Researcher: The target is ferredoxin from Clostridium.

Target sequence: MKSSIKVINLNNKKVISNIRSALANKNGIIACEIKATQGTIDVIYDEHYIKEEEILDTIENLGYSTI

Starting antibody Fv, numbered sequentially along each chain: VH: EVQLLESGGGLVQPGGSLRLSCAASGFTYKRYTLMWVRQAPGKGLEWVSSIKSHRGKIFYADTVKGRFTISRDNSKNTLYLQMNSLRAEDTAVYYCARLEWRDYQLFFYWGQGTLVTVSS VL: QSALTQPASVSGSPGQSITISCTGTSSNIGIILFVSWYQQHPGKAPKLMIYDDSKRPSGVSNRFSGSKSGNTASLTISGLQAEDEADYYCSSITPGFQWVFGTGTKVTVL

Predicted structure:
Amino acid sequence: MKSSIKVINLNNKKVISNIRSALANKNGIIACEIKATQGTIDVIYDEHYIKEEEILDTIENLGYSTI
Amino acid sequence: EVQLLESGGGLVQPGGSLRLSCAASGFTYKRYTLMWVRQAPGKGLEWVSSIKSHRGKIFYADTVKGRFTISRDNSKNTLYLQMNSLRAEDTAVYYCARLEWRDYQLFFYWGQGTLVTVSS
Amino acid sequence: QSALTQPASVSGSPGQSITISCTGTSSNIGIILFVSWYQQHPGKAPKLMIYDDSKRPSGVSNRFSGSKSGNTASLTISGLQAEDEADYYCSSITPGFQWVFGTGTKVTVL
Repeated sequence: MKSSIKVINLNNKKVISNIRSALANKNGIIACEIKATQGTIDVIYDEHYIKEEEILDTIENLGYSTI
Repeated sequence: EVQLLESGGGLVQPGGSLRLSCAASGFTYKRYTLMWVRQAPGKGLEWVSSIKSHRGKIFYADTVKGRFTISRDNSKNTLYLQMNSLRAEDTAVYYCARLEWRDYQLFFYWGQGTLVTVSS
Repeated sequence: QSALTQPASVSGSPGQSITISCTGTSSNIGIILFVSWYQQHPGKAPKLMIYDDSKRPSGVSNRFSGSKSGNTASLTISGLQAEDEADYYCSSITPGFQWVFGTGTKVTVL
């Protein structure tokens, strides 16, 4: 499964690092690319282990807003 | 075919209340951010309120906080705007809108609007 | 409420190109994100012309193009035609998940 997630204010190195670390700790995340200039996170994941809702929760629980 | 149809507009006195409805068809409403946008006569567009697809999170413009309540009824595929303590500056055409936010589209899909007039 | 700044009016002759600017104010702190552009004829609902800063939906003429540089987005209409006479609004989202619209630009075809 592939999702492109738009995240508000995705331009801070600490924010990027926190999101990358949080997603790396989730079972089922295969790849993550953060496109800071576009404000998007492209995620490849195994839907048998993780659903998109949990990916969105992970980002929002860090205090960052998804669209 | 995606369709949004607003209703419930009308004439109301200052301090009064009105509930707007937006009947949605052609999509699974739970999967989309829905919103109200208004346009006062002869003026520009103003965002009023949103309800996100994710967890149903709700946001309001500062001008309406505490007076307006956005909600949706999953069983009726309908979006609502409960408007209380209405003021003359709330006079506008109110549009229901859907936000597409995934991979290849981020934009508003608009209804036709319903007129709310707040006047003594 | 914060708004994106647009010129009040822009005019051009048939066949010319015009550009409408959309600039964030200090309340938006140099950030305009996921810009879309809407055309509105009198008495009609807004119609999407450009989304995601520069993407054009199916059914919209390639005479319409969008770009963004810094905190300014631009809509360019090339080959100006009489039916392009309308009001045009940009939109963006703020860091606080509030949507903002531009002040609007009336396009007149001379």

Modeller: All structures and binding effects discussed here are predicted, and none is measured.

Researcher: What happens with VH L99R in CDR-H3 and VL I93L in CDR-L3?

Modeller: The variant comes out behind in the prediction. Neither it nor the starting design settles into a reliable pose, so contacts cannot explain the difference. The starting design remains the template.

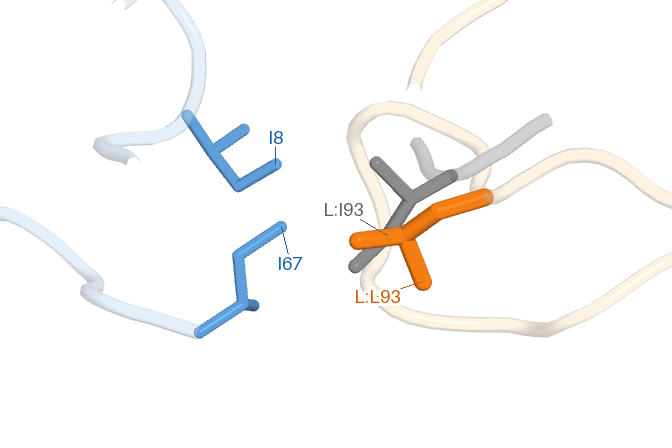
VL I93L near target Ile8 and Ile67, with the old side chain gray, the new one orange and target residues blue. Throughout, dashed lines are the polar contacts of just the one model drawn; only those that persist from model to model count as bonds in the text.

Researcher: And VH R102K and L106N in CDR-H3, with VL T94V in CDR-L3?

Modeller: That is inferior by the score. Its placement on the target is still uncertain, leaving no structural explanation, and the template stays.

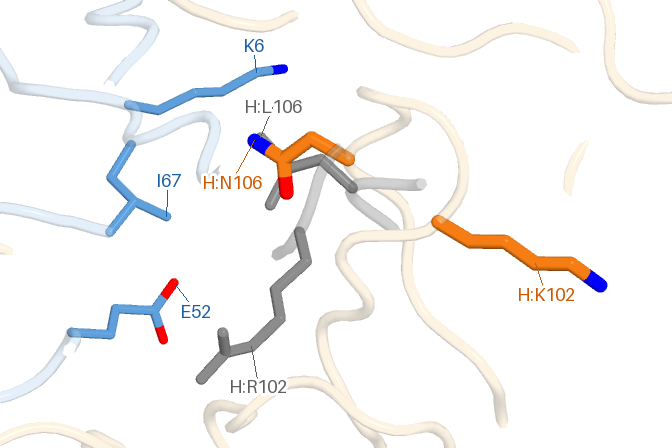
VH L106N and R102K with target Lys6, Glu52 and Ile67.

Researcher: What about VH L99Y with VL P95D in CDR-L3?

Modeller: This pair comes out ahead in the prediction and becomes the template. A credible pose now appears, with VH Tyr99 resting against target Ile67 and VL Asp95 just grazing target Asn9. An aromatic ring offers a broad face to a branched hydrocarbon like isoleucine, which may help, but either mutation could be responsible.

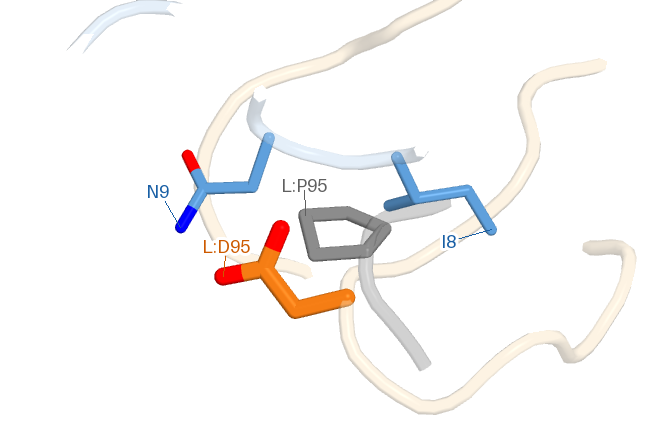
VL P95D beside target Ile8 and Asn9.

Researcher: How do VH K52T and R55N fare in CDR-H2?

Modeller: They are inferior by the score and are dropped. In the template, VH Lys52 forms a salt bridge with target Glu60 and a hydrogen bond to the backbone of target Thr66, while VH Arg55 pairs with target Asp57. The variant has no dependable pose. Short, neutral side chains probably cannot replace long, positive ones against this acidic helix.

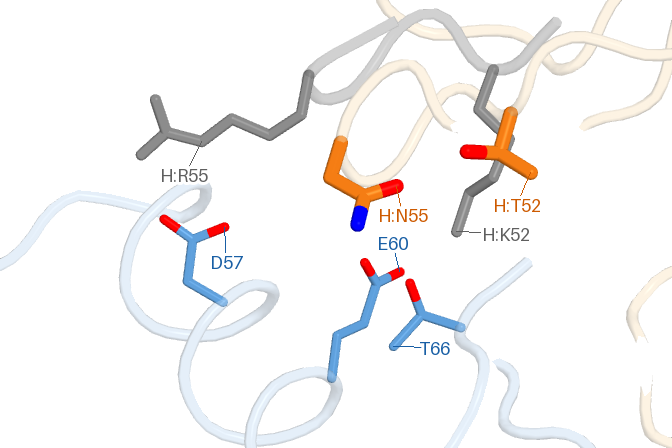
VH R55N and K52T, with the variant laid onto the earlier design's pose, near target Asp57, Glu60 and Thr66.

Researcher: What do VL I32V, L33G and F34Y do in CDR-L1?

Modeller: They come out far ahead in the prediction, and all are carried into the template. VL Ile32 and Leu33 had no consistent contact with the target. Now Val32 brushes target Asn11 and Thr37, and the Gly33 backbone hydrogen-bonds to target Lys6. VL Tyr34 lies against target Lys6, Ile8 and Ile67, as the phenylalanine did.

Glycine's small size and flexibility may let the loop approach Lys6, though the mutations cannot be credited separately. The gain comes even though VH Trp101 loses its contacts with target Ile5 and Ile67.

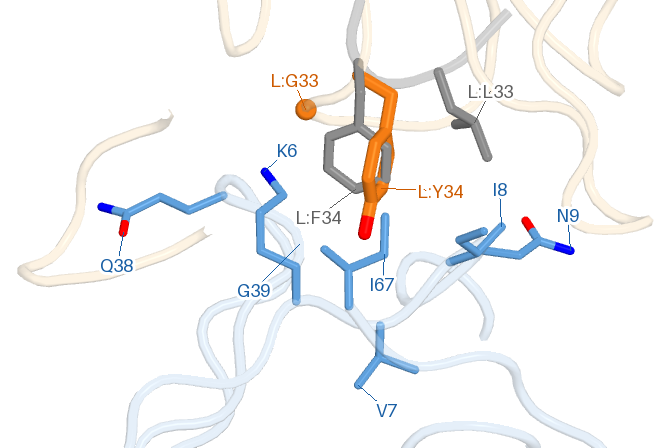
VL F34Y and L33G with target residues including Lys6, Ile8, Gln38 and Ile67.

Researcher: What follows from VH K57I in CDR-H2, VH Y99F and VL D52G in CDR-L2?

Modeller: The variant falls far behind in the prediction, so the template holds. VH Ile57 still touches target Glu60 but cannot form the lysine's salt bridge. VH Phe99 slips away from target Ile67, and VL Gly52 gives up the aspartate's salt bridge to target Lys6. The VL Gly33 hydrogen bond and the VL Tyr34 contact with Ile67 also vanish. Losing charge pairs is a plausible cause, among several.

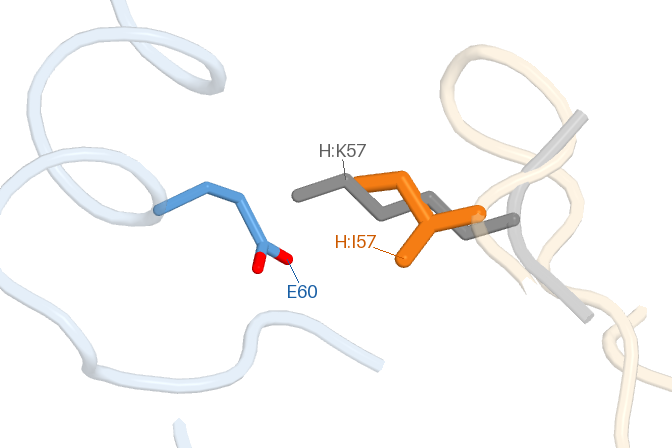
VH K57I beside target Glu60.

Researcher: And VH K52R with VL I93F?

Modeller: By the score, that is far inferior, and neither is kept. VH Lys52 bound target Glu60 and the Thr66 backbone, and VL Ile93 lightly touched target Ile8 and Ile67. Now the pose is unreliable. Arginine preserves the charge, so the trouble may be its bulkier tip, the phenylalanine ring, or both.

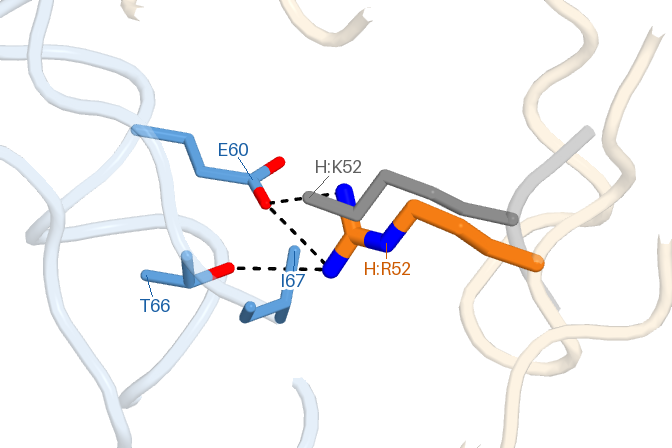
VH K52R near target Glu60, Thr66 and Ile67.

Researcher: How about VH W101D and Y104N, both in CDR-H3?

Modeller: These land far behind in the prediction and are discarded. VH Trp101 covered target Lys6 and Thr40, and VH Tyr104 lay against target Ser4. Asp101 still meets Lys6 and hydrogen-bonds to its backbone, but leaves Thr40. Asn104 only skims target Ser4, Gln38 and Thr40, while VH Arg31 picks up target Ile5. Small polar groups seem a poor substitute for rings covering these strands.

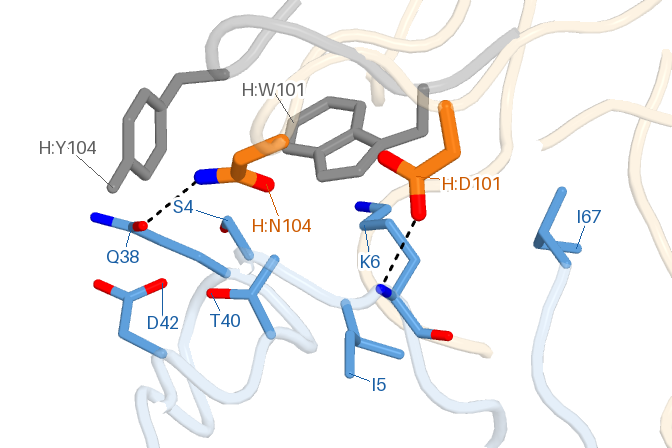
VH Y104N and W101D with target residues including Ser4, Lys6, Gln38 and Thr40.

Researcher: What does VL I93L do on its own?

Modeller: It is far inferior by the score, so VL Ile93 stays. The isoleucine made glancing contact with target Ile8 and Ile67, whereas leucine presses more fully on Ile8 and leaves Ile67. That hardly explains so large a drop. Isoleucine branches closer to the backbone, and that shape may support CDR-L3.

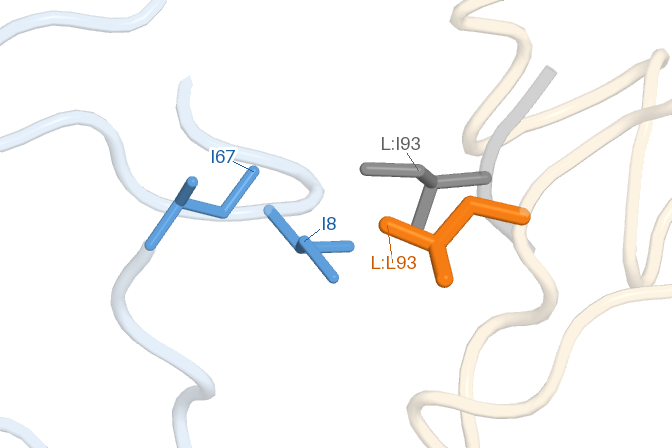
VL I93L between target Ile8 and Ile67.

Researcher: What about VH Y99L with VL V32G and Y34F?

Modeller: The prediction puts them far behind the template, which stands. VH Leu99 scarcely reaches target Ile67, where tyrosine sat firmly. VL Gly32 loses the valine's faint contacts with target Asn11 and Thr37. VL Phe34 keeps target Lys6, Ile8 and Ile67. Thinner packing may be the cost, although the missing hydroxyl at VL 34 could also matter.

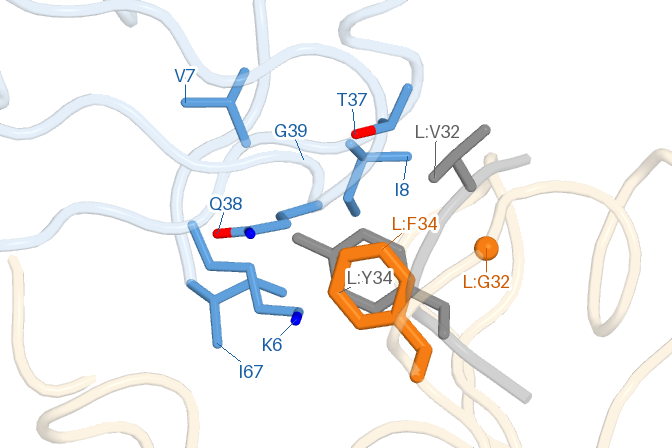
VL Y34F and V32G with target residues including Lys6, Ile8, Thr37 and Ile67.

Researcher: And VL G33W with VL D52Y?

Modeller: That variant is far inferior by the score and is set aside. Both original residues held target Lys6, VL Gly33 through its backbone and VL Asp52 through its charge. With the large rings in place, no trustworthy pose emerges. Tryptophan may crowd the approach to Lys6, and tyrosine cannot supply a salt bridge.

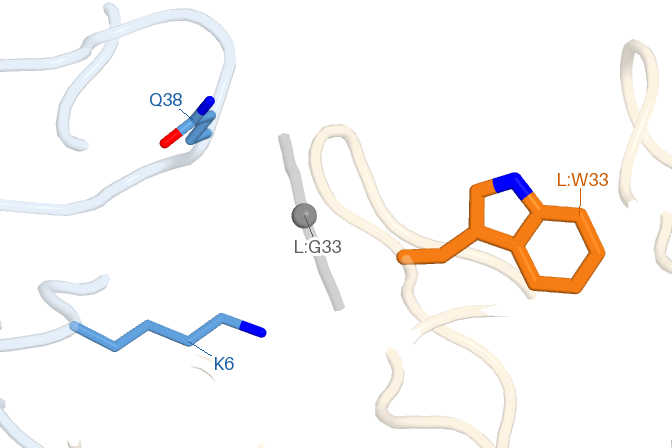
VL G33W near target Lys6 and Gln38.

Researcher: How do VL Y34W and T94L compare?

Modeller: They come out about level in the prediction, and the template is unchanged. VL Trp34 meets target Lys6, Ile8 and Ile67 just as tyrosine does, and VL Leu94 grazes Ile8 much like threonine. Position 34 appears to accept a larger ring, unless the two mutations offset each other.

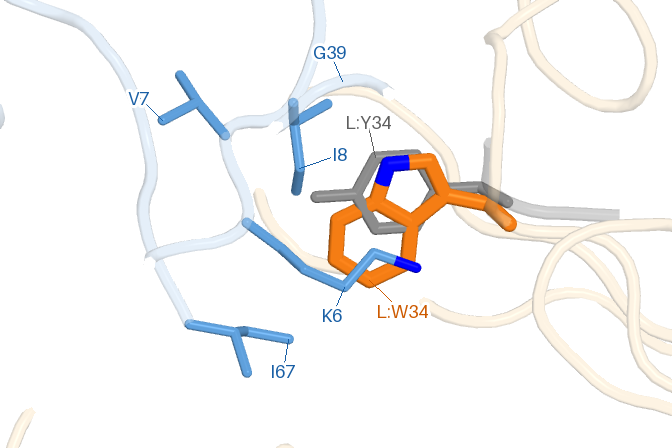
VL Y34W with target residues including Lys6, Ile8 and Ile67.

Researcher: What happens with VH Q105E in CDR-H3, plus VL V32I and Y34F?

Modeller: The result is far inferior by the score, and none is retained. VH 105 makes no lasting target contact as either residue. VL Ile32 sits against target Asn11 and Gln38, more firmly than valine met Asn11 and Thr37, and VL Phe34 keeps the tyrosine's partners. These contacts do not account for the drop. Both variants carrying Y34F fare badly while tryptophan is tolerated, hinting that a ring able to donate a hydrogen bond helps, but Y34F is never tested alone.

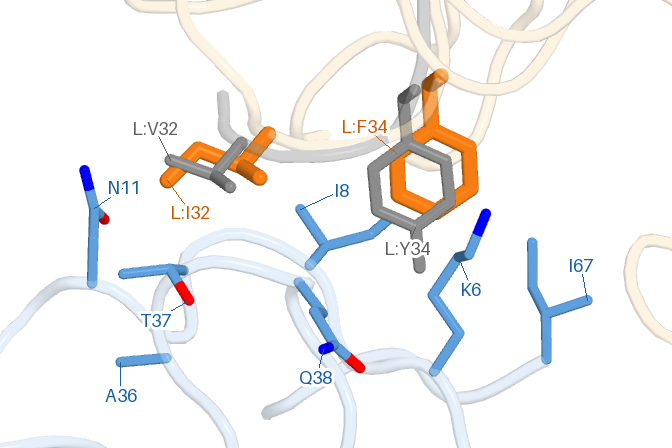
VL Y34F and V32I with target residues including Lys6, Ile8, Asn11, Gln38 and Ile67.

Researcher: And VH Y99L with VL F97I in CDR-L3?

Modeller: This combination finishes far behind in the prediction and is not adopted. VH Leu99 again has only marginal contact with target Ile67. VL Phe97 spanned target Ile8, Ser65 and Ile67, but Ile97 no longer reaches Ile67. VH Tyr104 gains contact with target Asp42, yet both mutations uncover Ile67, suggesting that it favors aromatic neighbors.

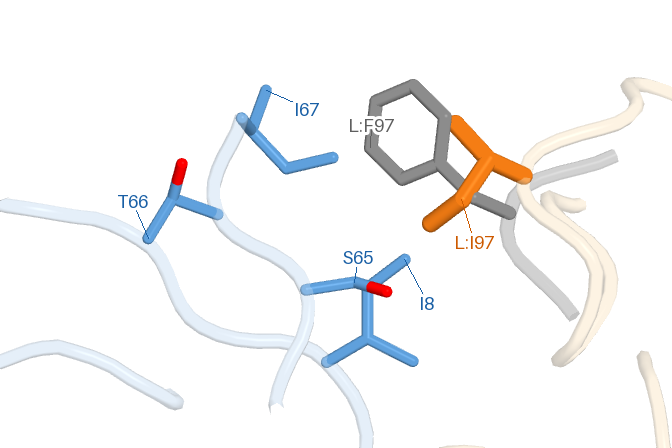
VL F97I with target Ile8, Ser65, Thr66 and Ile67.

Researcher: What about VH R31K in CDR-H1 with VH K57R?

Modeller: Far inferior by the score, so the template remains. VH Arg31 hydrogen-bonded to the backbone of target Ser4, paired with target Glu52 and leaned on target Leu56. Lys31 sustains none of this. VH Arg57 keeps the salt bridge to target Glu60 but loses the lysine's packing there.

Elsewhere, VH Trp101 regains target Ile5 and Ile67, and VH Arg102 bonds to the Ser4 backbone, without making up the deficit. Arginine's broad, flat tip can serve several partners at once, which may be what position 31 needs.

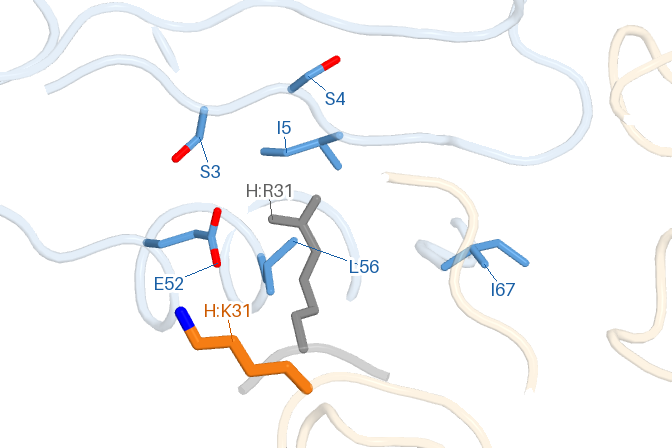
VH R31K with target residues including Ser4, Glu52 and Leu56.

Researcher: What does VH Y104L do alone?

Modeller: It comes out far behind in the prediction, and VH Tyr104 is kept. The tyrosine rested on target Ser4, while leucine finds no stable partner. VH Tyr99 gains a hydrogen bond to target Lys6, and VH Trp101 gains packing with target Ile5 and a bond to the Ile67 backbone, but these do not compensate. With asparagine also faring badly here in an earlier pair, tyrosine's reach and ring seem important.

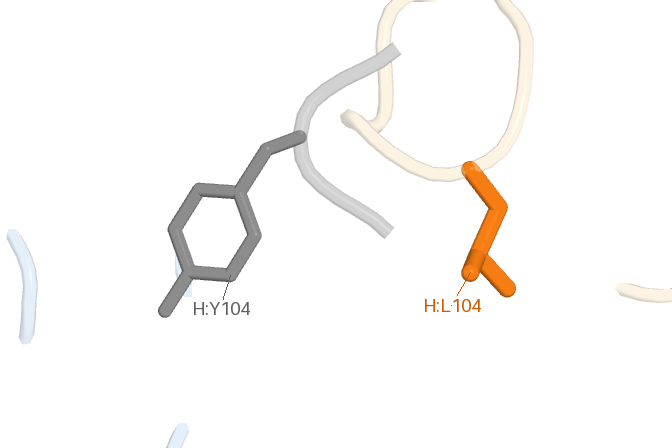
VH Y104L, with the old binder laid onto the new pose and no target residue close enough to be drawn.

Researcher: And VH T33V in CDR-H1?

Modeller: That is superior by the score and becomes the template. Neither threonine nor valine makes persistent contact with the target, though VH Tyr104 now also lies against target Asp42. Replacing a hydroxyl with a methyl group may improve packing within the antibody and help position CDR-H3, but the contacts do not establish that.

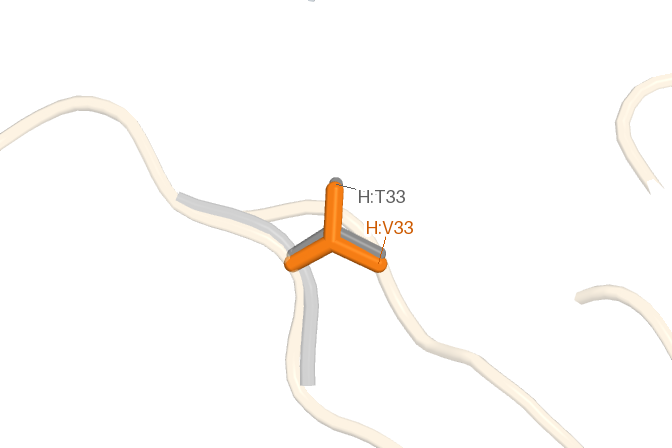
VH T33V, with no target residue close enough to be drawn.

Researcher: Which design is best overall?

Modeller: This last template, which comes out far ahead of the start in the prediction and has a confidently modelled interface. It carries VH T33V and L99Y, with VL I32V, L33G, F34Y and P95D.

Final sequence: VH: EVQLLESGGGLVQPGGSLRLSCAASGFTYKRYVLMWVRQAPGKGLEWVSSIKSHRGKIFYADTVKGRFTISRDNSKNTLYLQMNSLRAEDTAVYYCARYEWRDYQLFFYWGQGTLVTVSS VL: QSALTQPASVSGSPGQSITISCTGTSSNIGIVGYVSWYQQHPGKAPKLMIYDDSKRPSGVSNRFSGSKSGNTASLTISGLQAEDEADYYCSSITDGFQWVFGTGTKVTVL

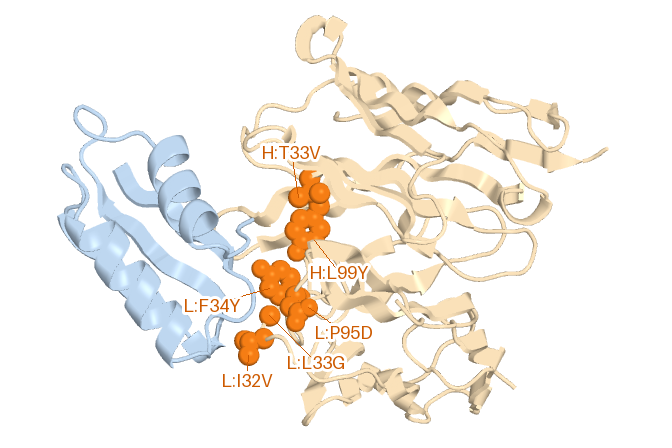
The whole final complex, with the target pale blue, the binder pale orange and side chains that differ from the start as orange spheres.

Researcher: What does this target want from a binder?

Modeller: The predictions favor positive side chains facing its acidic helix: VH Arg31 at target Glu52, VH Arg55 at target Asp57, and VH Lys52 and Lys57 at target Glu60. VH His54 adds a hydrogen bond to Asp57. Target Lys6 is best met by an acid at VL 52 and the backbone of glycine at VL 33.

They also favor hydrophobic cover over target Ile8 and Ile67, from VH Tyr99 and VL Ile31, Ile93, Phe97, Trp99 and Tyr34, where tryptophan seems acceptable too. Across the target's strands they favor the rings of VH Trp101 and Tyr104, the latter hydrogen-bonding to target Lys35 and Asp42. Away from the contacts, valine is preferred to threonine at VH 33.

They argue against removing those charges, shrinking the rings, adding bulk at VL 33, or assuming that lysine and arginine, or leucine and isoleucine, are interchangeable. The evidence is clearest for VH Val33, VH Tyr104 and VL Ile93, where mutations are tested singly; the rest comes from combined mutations and modelled contacts.